User: A loop lysine on the target, a thiamine diphosphokinase from Proteinivorax, sits among side chains from both chains of this antibody Fv. How do substitutions around it change predicted binding?
Target, possibly a single domain: MIYLFLNGDVPAKSDYYKAQPHKVIAVDGGFNKIPKTLQADILIGDMDSVKKVPIVKTIKHPVEKNQSDLELALEYIFNNHSIKEKIVVFGLTGGRVDHQLFNLFVLREYAKKIDFICETEKEKILVTKGDSLIKNFKGKTFSIFPLEDYQKITIRGAKYPLKEKKINMGDSLTLSNVCIDEELFVYSKGVVAIIINK
Starting Fv: VH: EVQLQESGPGLVKPSETLSLTCTVSGDSISKYLVNWIRQPPGRALEWMGYIDTVGDTSYSLSLRSRITISRDTSKNQYSLRLSSVTAADTAMYYCALESPDTNRIEYWGQGTTVTVSS VL: DIVLTQSPSSLSASVGDRVTITCRASESALLFGKNYLHWFQQKPGKAPKLLIYLASNLQSGVPSRFSGSGSGTDFTLTISSLQPEDFATYYCQQINPDSDTFGQGTKLEIK

Backbone model:
């Protein structure tokens, strides 16, 4: 697993903090958000918002205005690690709203091929396409936020099931559902954010 | 030198479970995505599934409801279970190691034939 | 689902010929600047052998007469001067983050 720390709010506790990631990558001020049990391997972005630690890897300054630091971090990951390695994102939400929105749409472009697991204090967010099987959230509320137009969405194991329902960005039909089974199944033709409240 | 050997019953009755084991020597399977790939007689290679380096599985869509892949890193072995078999599951079965850096399959077993017949 | 279509399905050639086999993907194999497409050789009764990885990289121990090219959806395996030991079936493979796919194969026979 690769852990990616952005500059939003990072949960105080997570089972991921007890694991052994292959790499810990910080983007901008996300460096200051890393829990004490983990250590950054790589820092990408503007050094002005970051306290230095002894990092063996190269630190890049922002040189171009045509890519965000998150995009640079994802390019680094896929140039140096397997496309099948799982990526856990911390600090996606809770910071500046403009960064949150842009970061979500950067993740969408990559999620056409790669799944992202985003952890917050209050939510689990999957940025994904295709089939998703989600466990251990019985009784929890969730929403499916379409990130592309011309979706087909299937939901099983929820209070409001759907079968091959056509949905576009901006549709609210998939807002505020409830997991009623031990396993929640979601299929989406295009990229969605599946947002599950803990 | 990395070597893979498939083992298991060569004959399985219809509706029963096909079960195979891959034994690996020369390197740790924990470094690889460990794959099962099959080939029906005279037909193309078919990817079945893998376990990744962190122990998570991915299965082909057509087999997802019937397949289980598991590993035992202490024995340097991984296994395939395919339930509810039919004659269509008659094939040569290969275990194979996928490198996580380039996602290339460099190491293959010699294969084992499984026939599904009454 | 991703489909790989190889052309031709079979071909006959003489020793010394230049042989070209194509693989067309229904979805692009280009992911983050790399083409996740590999080529394999399979001789009768044997396991597949990796020839080319990431579209154009020659696997260690594979003769330099083998080469791969292409990007996106269209890929080519070339044998510059066919040898008797090259009689085999050739497969392309596309790698995806959660799945893999093989082409239907191309059987190469000696004329």

Model: Every structure and outcome here is computed, with no binding measurements behind it. HC and LC mark the antibody's heavy and light chains, each numbered sequentially. The lysine is target K84, flanked by HC L33 and Y50 and salt-bridged to HC E98 and LC D100. Nearby, LC L31, F32, Y36 and P97 cover a largely hydrophobic target patch including F78, I83, Y110 and I114. Each candidate is compared with the current lead, initially the starting Fv.

User: What happens with HC L33W and LC N96W?

Model: Predicted affinity falls sharply. HC L33 rests against target K84 and LC N96 grazes it, so two tryptophans may crowd the lysine, though the candidate has no reliable pose to show this.

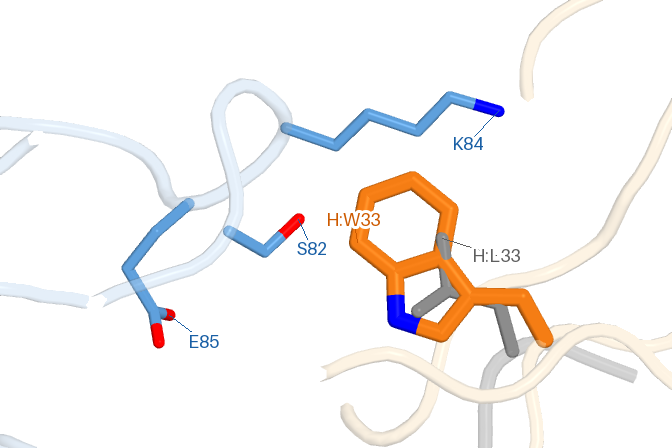
HC L33W near target S82, K84 and E85, with the old side chain gray, the new one orange and target residues blue. Only one of the repeated predictions is pictured each time, with dashes for its possible hydrogen bonds; some don't hold up in repeat predictions, and the text doesn't count them.

User: And LC L31I with P97V?

Model: Predicted affinity is about unchanged, and the current lead stays. LC I31 keeps the leucine's contacts with target I83 and K113, while LC V97 retains I114 and trades I83 for K113. Similar nonpolar side chains seem tolerated here.

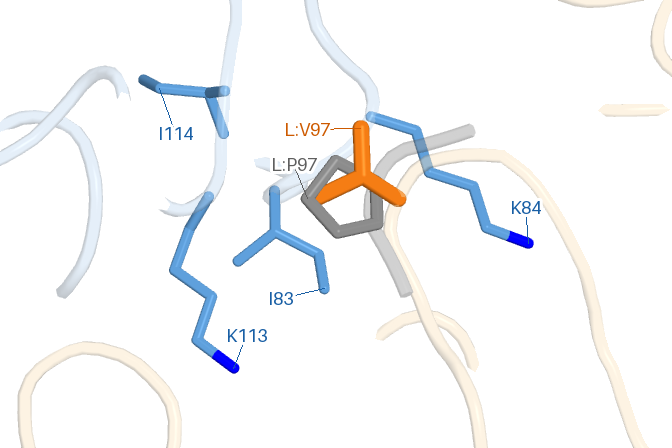
LC P97V near target I83, K84, K113 and I114.

User: What about HC L33E with LC I95L?

Model: This is expected to be a much weaker binder, with no dependable pose. Glutamate could in principle pair with target K84, but it replaces a leucine suited to the lysine's hydrocarbon stem. LC I95, at the edge of target I83 and K84, also changes, so the cause is unclear.

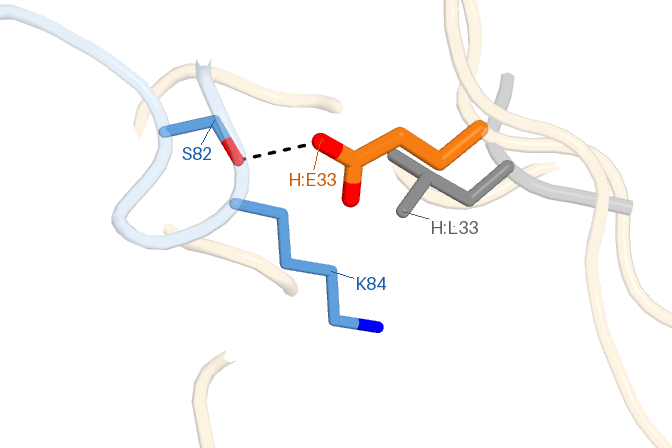
HC L33E near target S82 and K84.

User: How do LC E27D and F32L fare?

Model: Predicted affinity decreases. LC L32 still meets target F78 and Y110 but loses I114, suggesting that the larger ring fills this patch better. LC D27 also gives up a marginal contact with target K113.

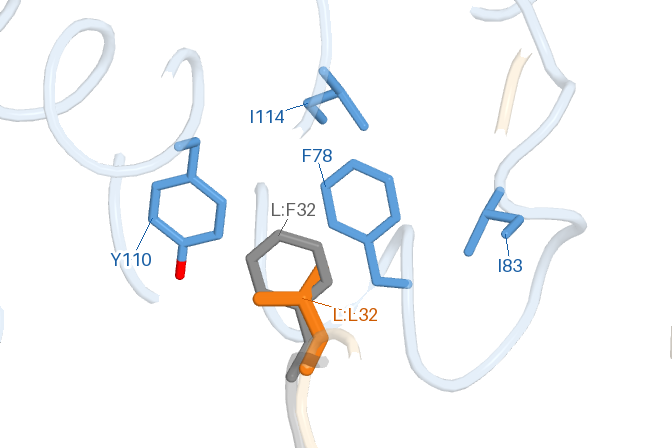
LC F32L near target F78, I83, Y110 and I114.

User: Suppose HC Y50D and N103S come with LC F32R and P97E?

Model: Predicted affinity falls steeply, and the pose is uncertain. Charges replace side chains lying against target K84 and the hydrophobic patch, where burial is probably costly. HC N103, which hydrogen-bonds to target S82, is shortened too.

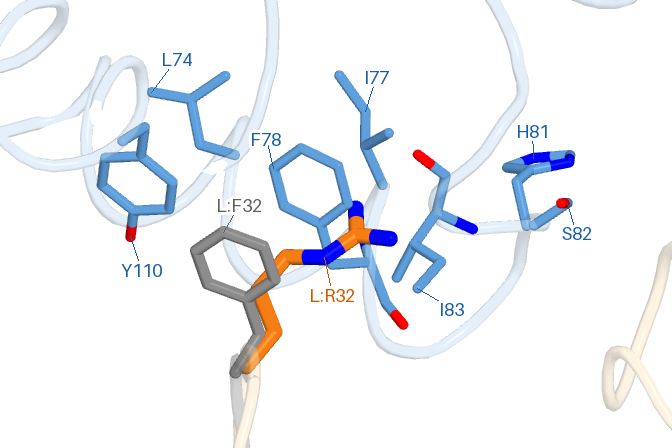
LC F32R, laid onto the earlier design's pose, near target F78, I83 and Y110.

User: What do HC T102N and LC S99T do?

Model: Predicted affinity rises, making this the current lead. Neither new residue contacts the target steadily, so the effect may be indirect. In CDR-H3, HC N103 settles against target S82 and gains a hydrogen bond to the I83 backbone, while HC P100 loses one to S82.

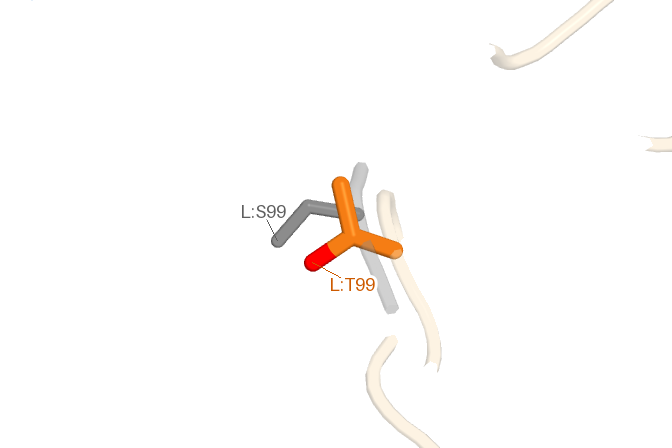
LC S99T, with no target residue close enough to draw.

User: And HC N103W with LC F32N?

Model: The candidate is expected to be a far weaker binder and cannot be placed reliably. Tryptophan is unlikely to reproduce HC N103's hydrogen bonds to target S82 and I83, and asparagine removes the LC ring from the hydrophobic patch. Either could be responsible.

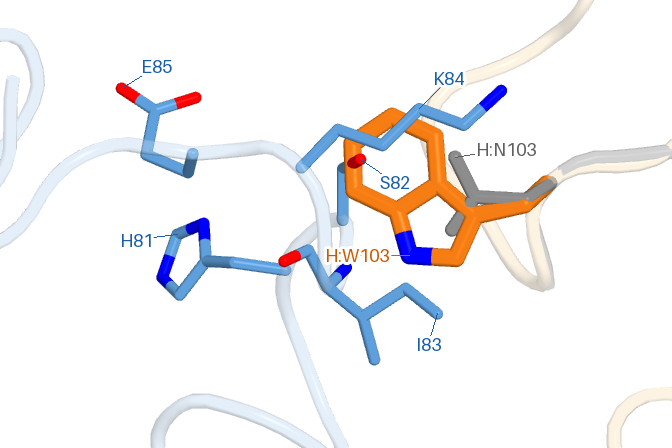
HC N103W, laid onto the earlier design's pose, near target S82, I83 and K84.

User: What comes of HC V34G with P100L?

Model: Predicted affinity holds roughly steady, so neither is kept. Where proline only skims target H81 and S82, HC L100 lies against S82 and hydrogen-bonds to it backbone to backbone. HC position 34 makes no steady contact either way, and the added contacts bring no clear gain.

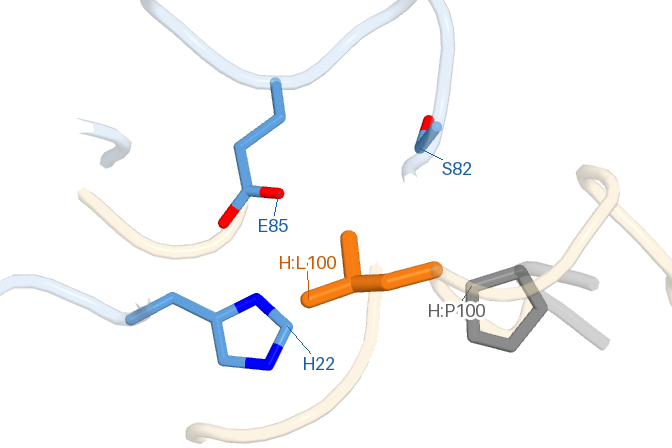
HC P100L near target H22, S82 and E85.

User: How about HC Y50V and LC S28L?

Model: There is a large decrease in predicted affinity. The CDR-H2 tyrosine lies against target K84, which valine hardly reaches, plausibly leaving the lysine less enclosed. LC L28 also loses the serine's faint contact with target K113.

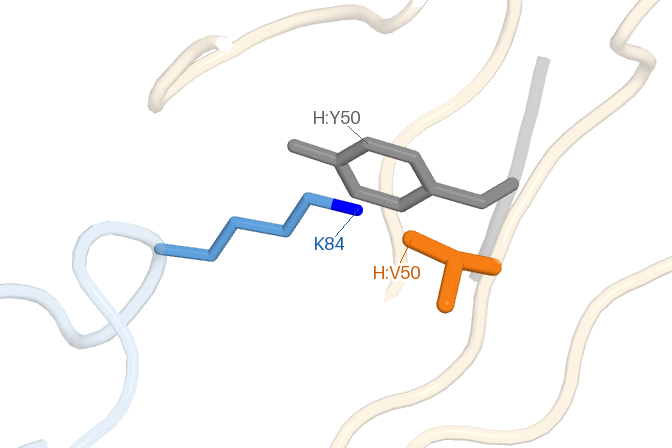
HC Y50V near target K84.

User: And HC D52K with P100Q?

Model: Predicted affinity falls markedly. HC K52 reaches the backbone of target K84, which the aspartate only brushes, and HC Q100 hydrogen-bonds to target H22 and S82. These gains do not explain the outcome, but a positive charge near target K84 and K86 may be repelled.

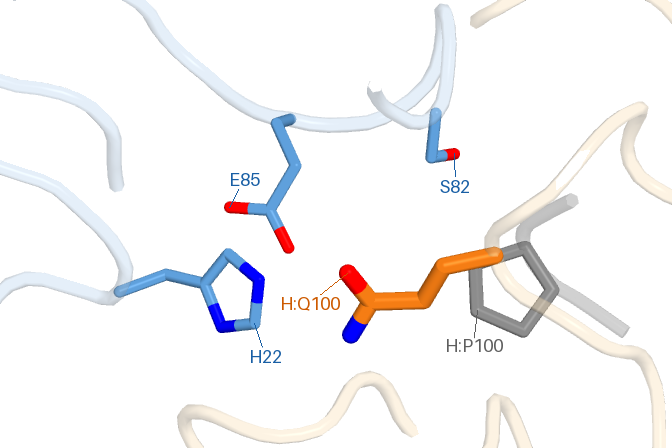
HC P100Q near target H22, S82 and E85.

User: What about HC E98L and P100L with LC N96G and D98N?

Model: This is expected to be a stronger binder and becomes the current lead. HC L98 replaces a salt bridge to target K84 with nonpolar contact, and LC G96 hydrogen-bonds to that lysine through its backbone. HC L100 meets target S82 and E85, while LC N98 just reaches K84. Removing two acids may make the lysine's surroundings easier to bury, but no single substitution can be credited.

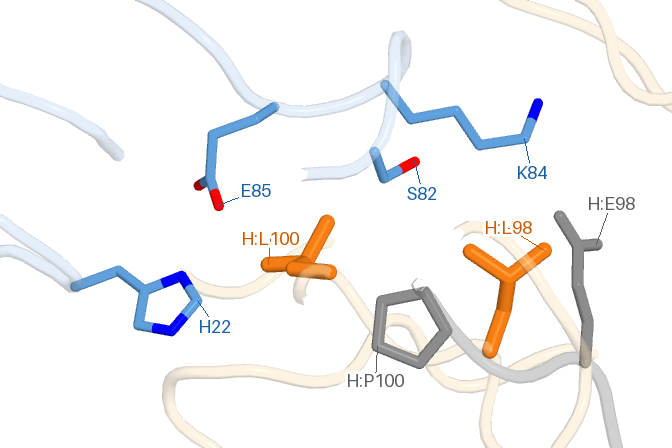
HC P100L and E98L near target H22, S82, K84 and E85.

User: What follows from HC E106D and LC L30D?

Model: Predicted affinity increases, and both carry forward. Neither position touches the target steadily, before or after. HC N102 gains a backbone hydrogen bond to target S82, hinting at a loop adjustment, but the contacts explain little.

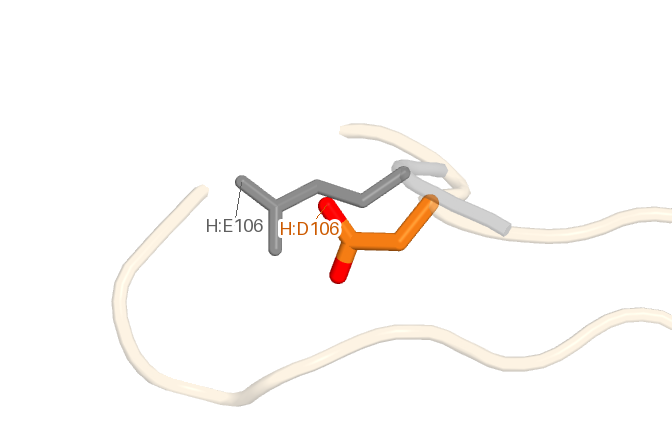
HC E106D, with no target residue close enough to draw.

User: And HC D101N with LC Y36F?

Model: Predicted affinity rises, and this becomes the current lead. Without its hydroxyl, LC F36 contacts target F78 as well as I83, which suits a nonpolar surface. HC N101 loses the aspartate's hydrogen bond to target H22. Elsewhere, HC R64 and LC E27 gain salt bridges to target D131 and K129, while HC D52 loses one to K86, so the gain may reflect a wider shift.

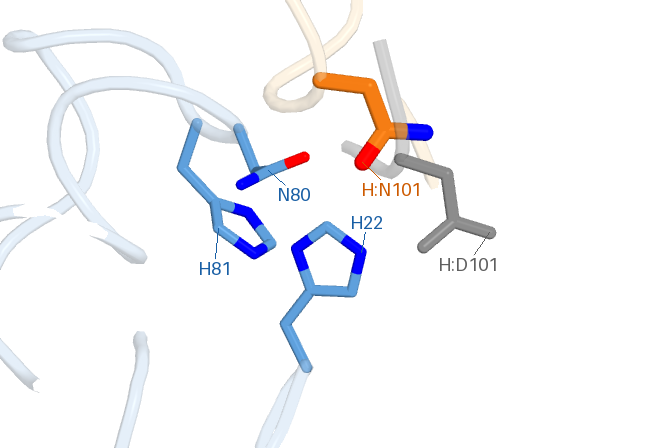
HC D101N near target H22, N80 and H81.

User: How do HC L98V and L100R fare with LC F36A and N98S?

Model: Predicted affinity decreases greatly, with no trustworthy pose. Valine and alanine shrink side chains touching target K84, F78 and I83, and arginine brings positive charge near K84. LC N98's hydrogen bond to target D115 is also at risk.

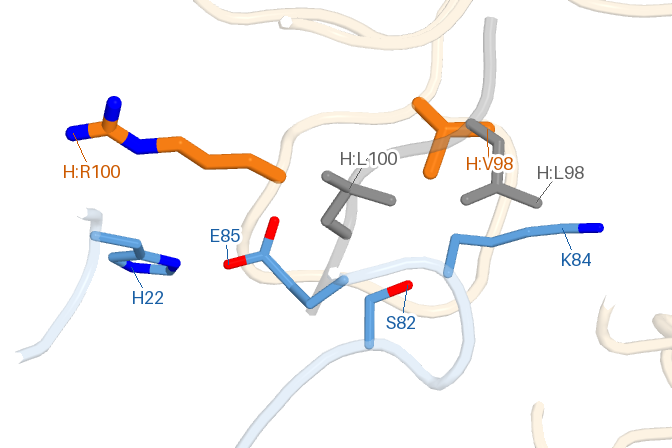
HC L100R and L98V near target H22, S82, K84 and E85.

User: What about HC Y50L, D56R and N101D with LC S28L?

Model: A much weaker binder is expected, and its placement is unresolved. HC D56 forms a salt bridge with target K86, which arginine would probably repel. The candidate also removes the HC Y50 ring, restores an acid at HC 101 and alters LC S28, whose backbone bonds to target K113.

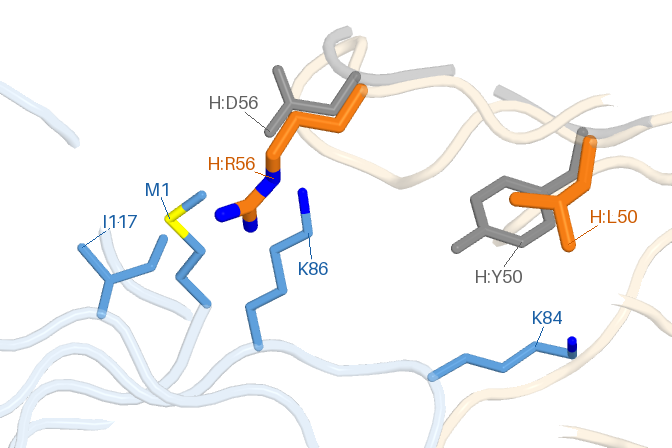
HC D56R and Y50L, laid onto the earlier design's pose, near target M1, K84 and K86.

User: And HC D52A and N103A with LC K34M and F36W?

Model: Predicted affinity falls a long way, without a credible pose. Alanine cannot make HC N103's side-chain hydrogen bonds, nor can methionine replace LC K34's bond to the target F78 backbone. Tryptophan may also crowd target F78 and I83, whereas HC D52 has little contact to lose.

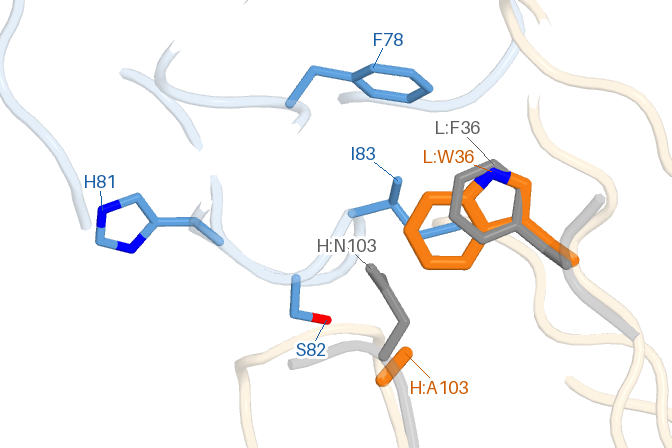
LC F36W and HC N103A, laid onto the earlier design's pose, near target F78, S82 and I83.

User: What happens with HC L33D and LC L31Y?

Model: Predicted affinity decreases sharply. HC D33 scarcely reaches target K84, while LC Y31 trades target F78 for I83 and I114, and the salt bridges to target D131 and K129 disappear. Tryptophan, glutamate and aspartate at HC 33 all accompany large losses, suggesting that leucine fits best, though none is tested alone.

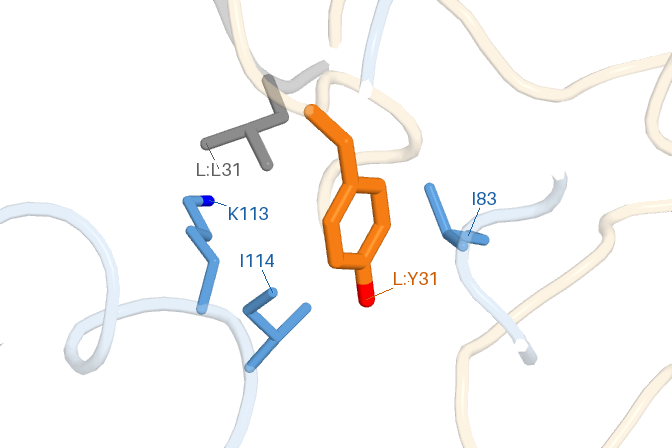
LC L31Y near target I83, K113 and I114, with the old binder laid onto the new pose.

User: Which design comes out best overall?

Model: The current lead, with HC E98L, P100L, D101N, T102N and E106D, and LC L30D, Y36F, N96G, D98N and S99T. It is expected to be a much stronger binder than the starting Fv, and its interface is modelled with confidence.
Its sequence: VH: EVQLQESGPGLVKPSETLSLTCTVSGDSISKYLVNWIRQPPGRALEWMGYIDTVGDTSYSLSLRSRITISRDTSKNQYSLRLSSVTAADTAMYYCALLSLNNNRIDYWGQGTTVTVSS VL: DIVLTQSPSSLSASVGDRVTITCRASESADLFGKNFLHWFQQKPGKAPKLLIYLASNLQSGVPSRFSGSGSGTDFTLTISSLQPEDFATYYCQQIGPNTDTFGQGTKLEIK

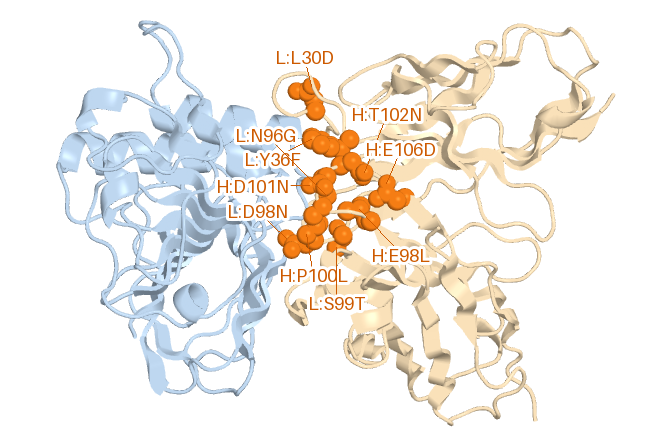
The final complex, target pale blue and binder pale orange, with side chains that differ from the start as orange spheres.

User: So what does this target want from a binder?

Model: The predictions favor enclosing target K84 with leucines at HC 33, 98 and 100, keeping HC Y50 nearby, LC G96 for a backbone hydrogen bond and LC D100 for a salt bridge. Around target F78, I83 and Y110, they favor phenylalanines at LC 32 and 36, with modest nonpolar side chains at LC 31 and 97. Polar anchors complete the site: HC N103 at target S82 and I83, HC D56 at K86, and LC K34 at the F78 backbone.

They disfavor tryptophans at these contacts, smaller or charged replacements for the nonpolar side chains, and positive charge at HC 52 or 56. Because the substitutions come in groups, these preferences remain inferences.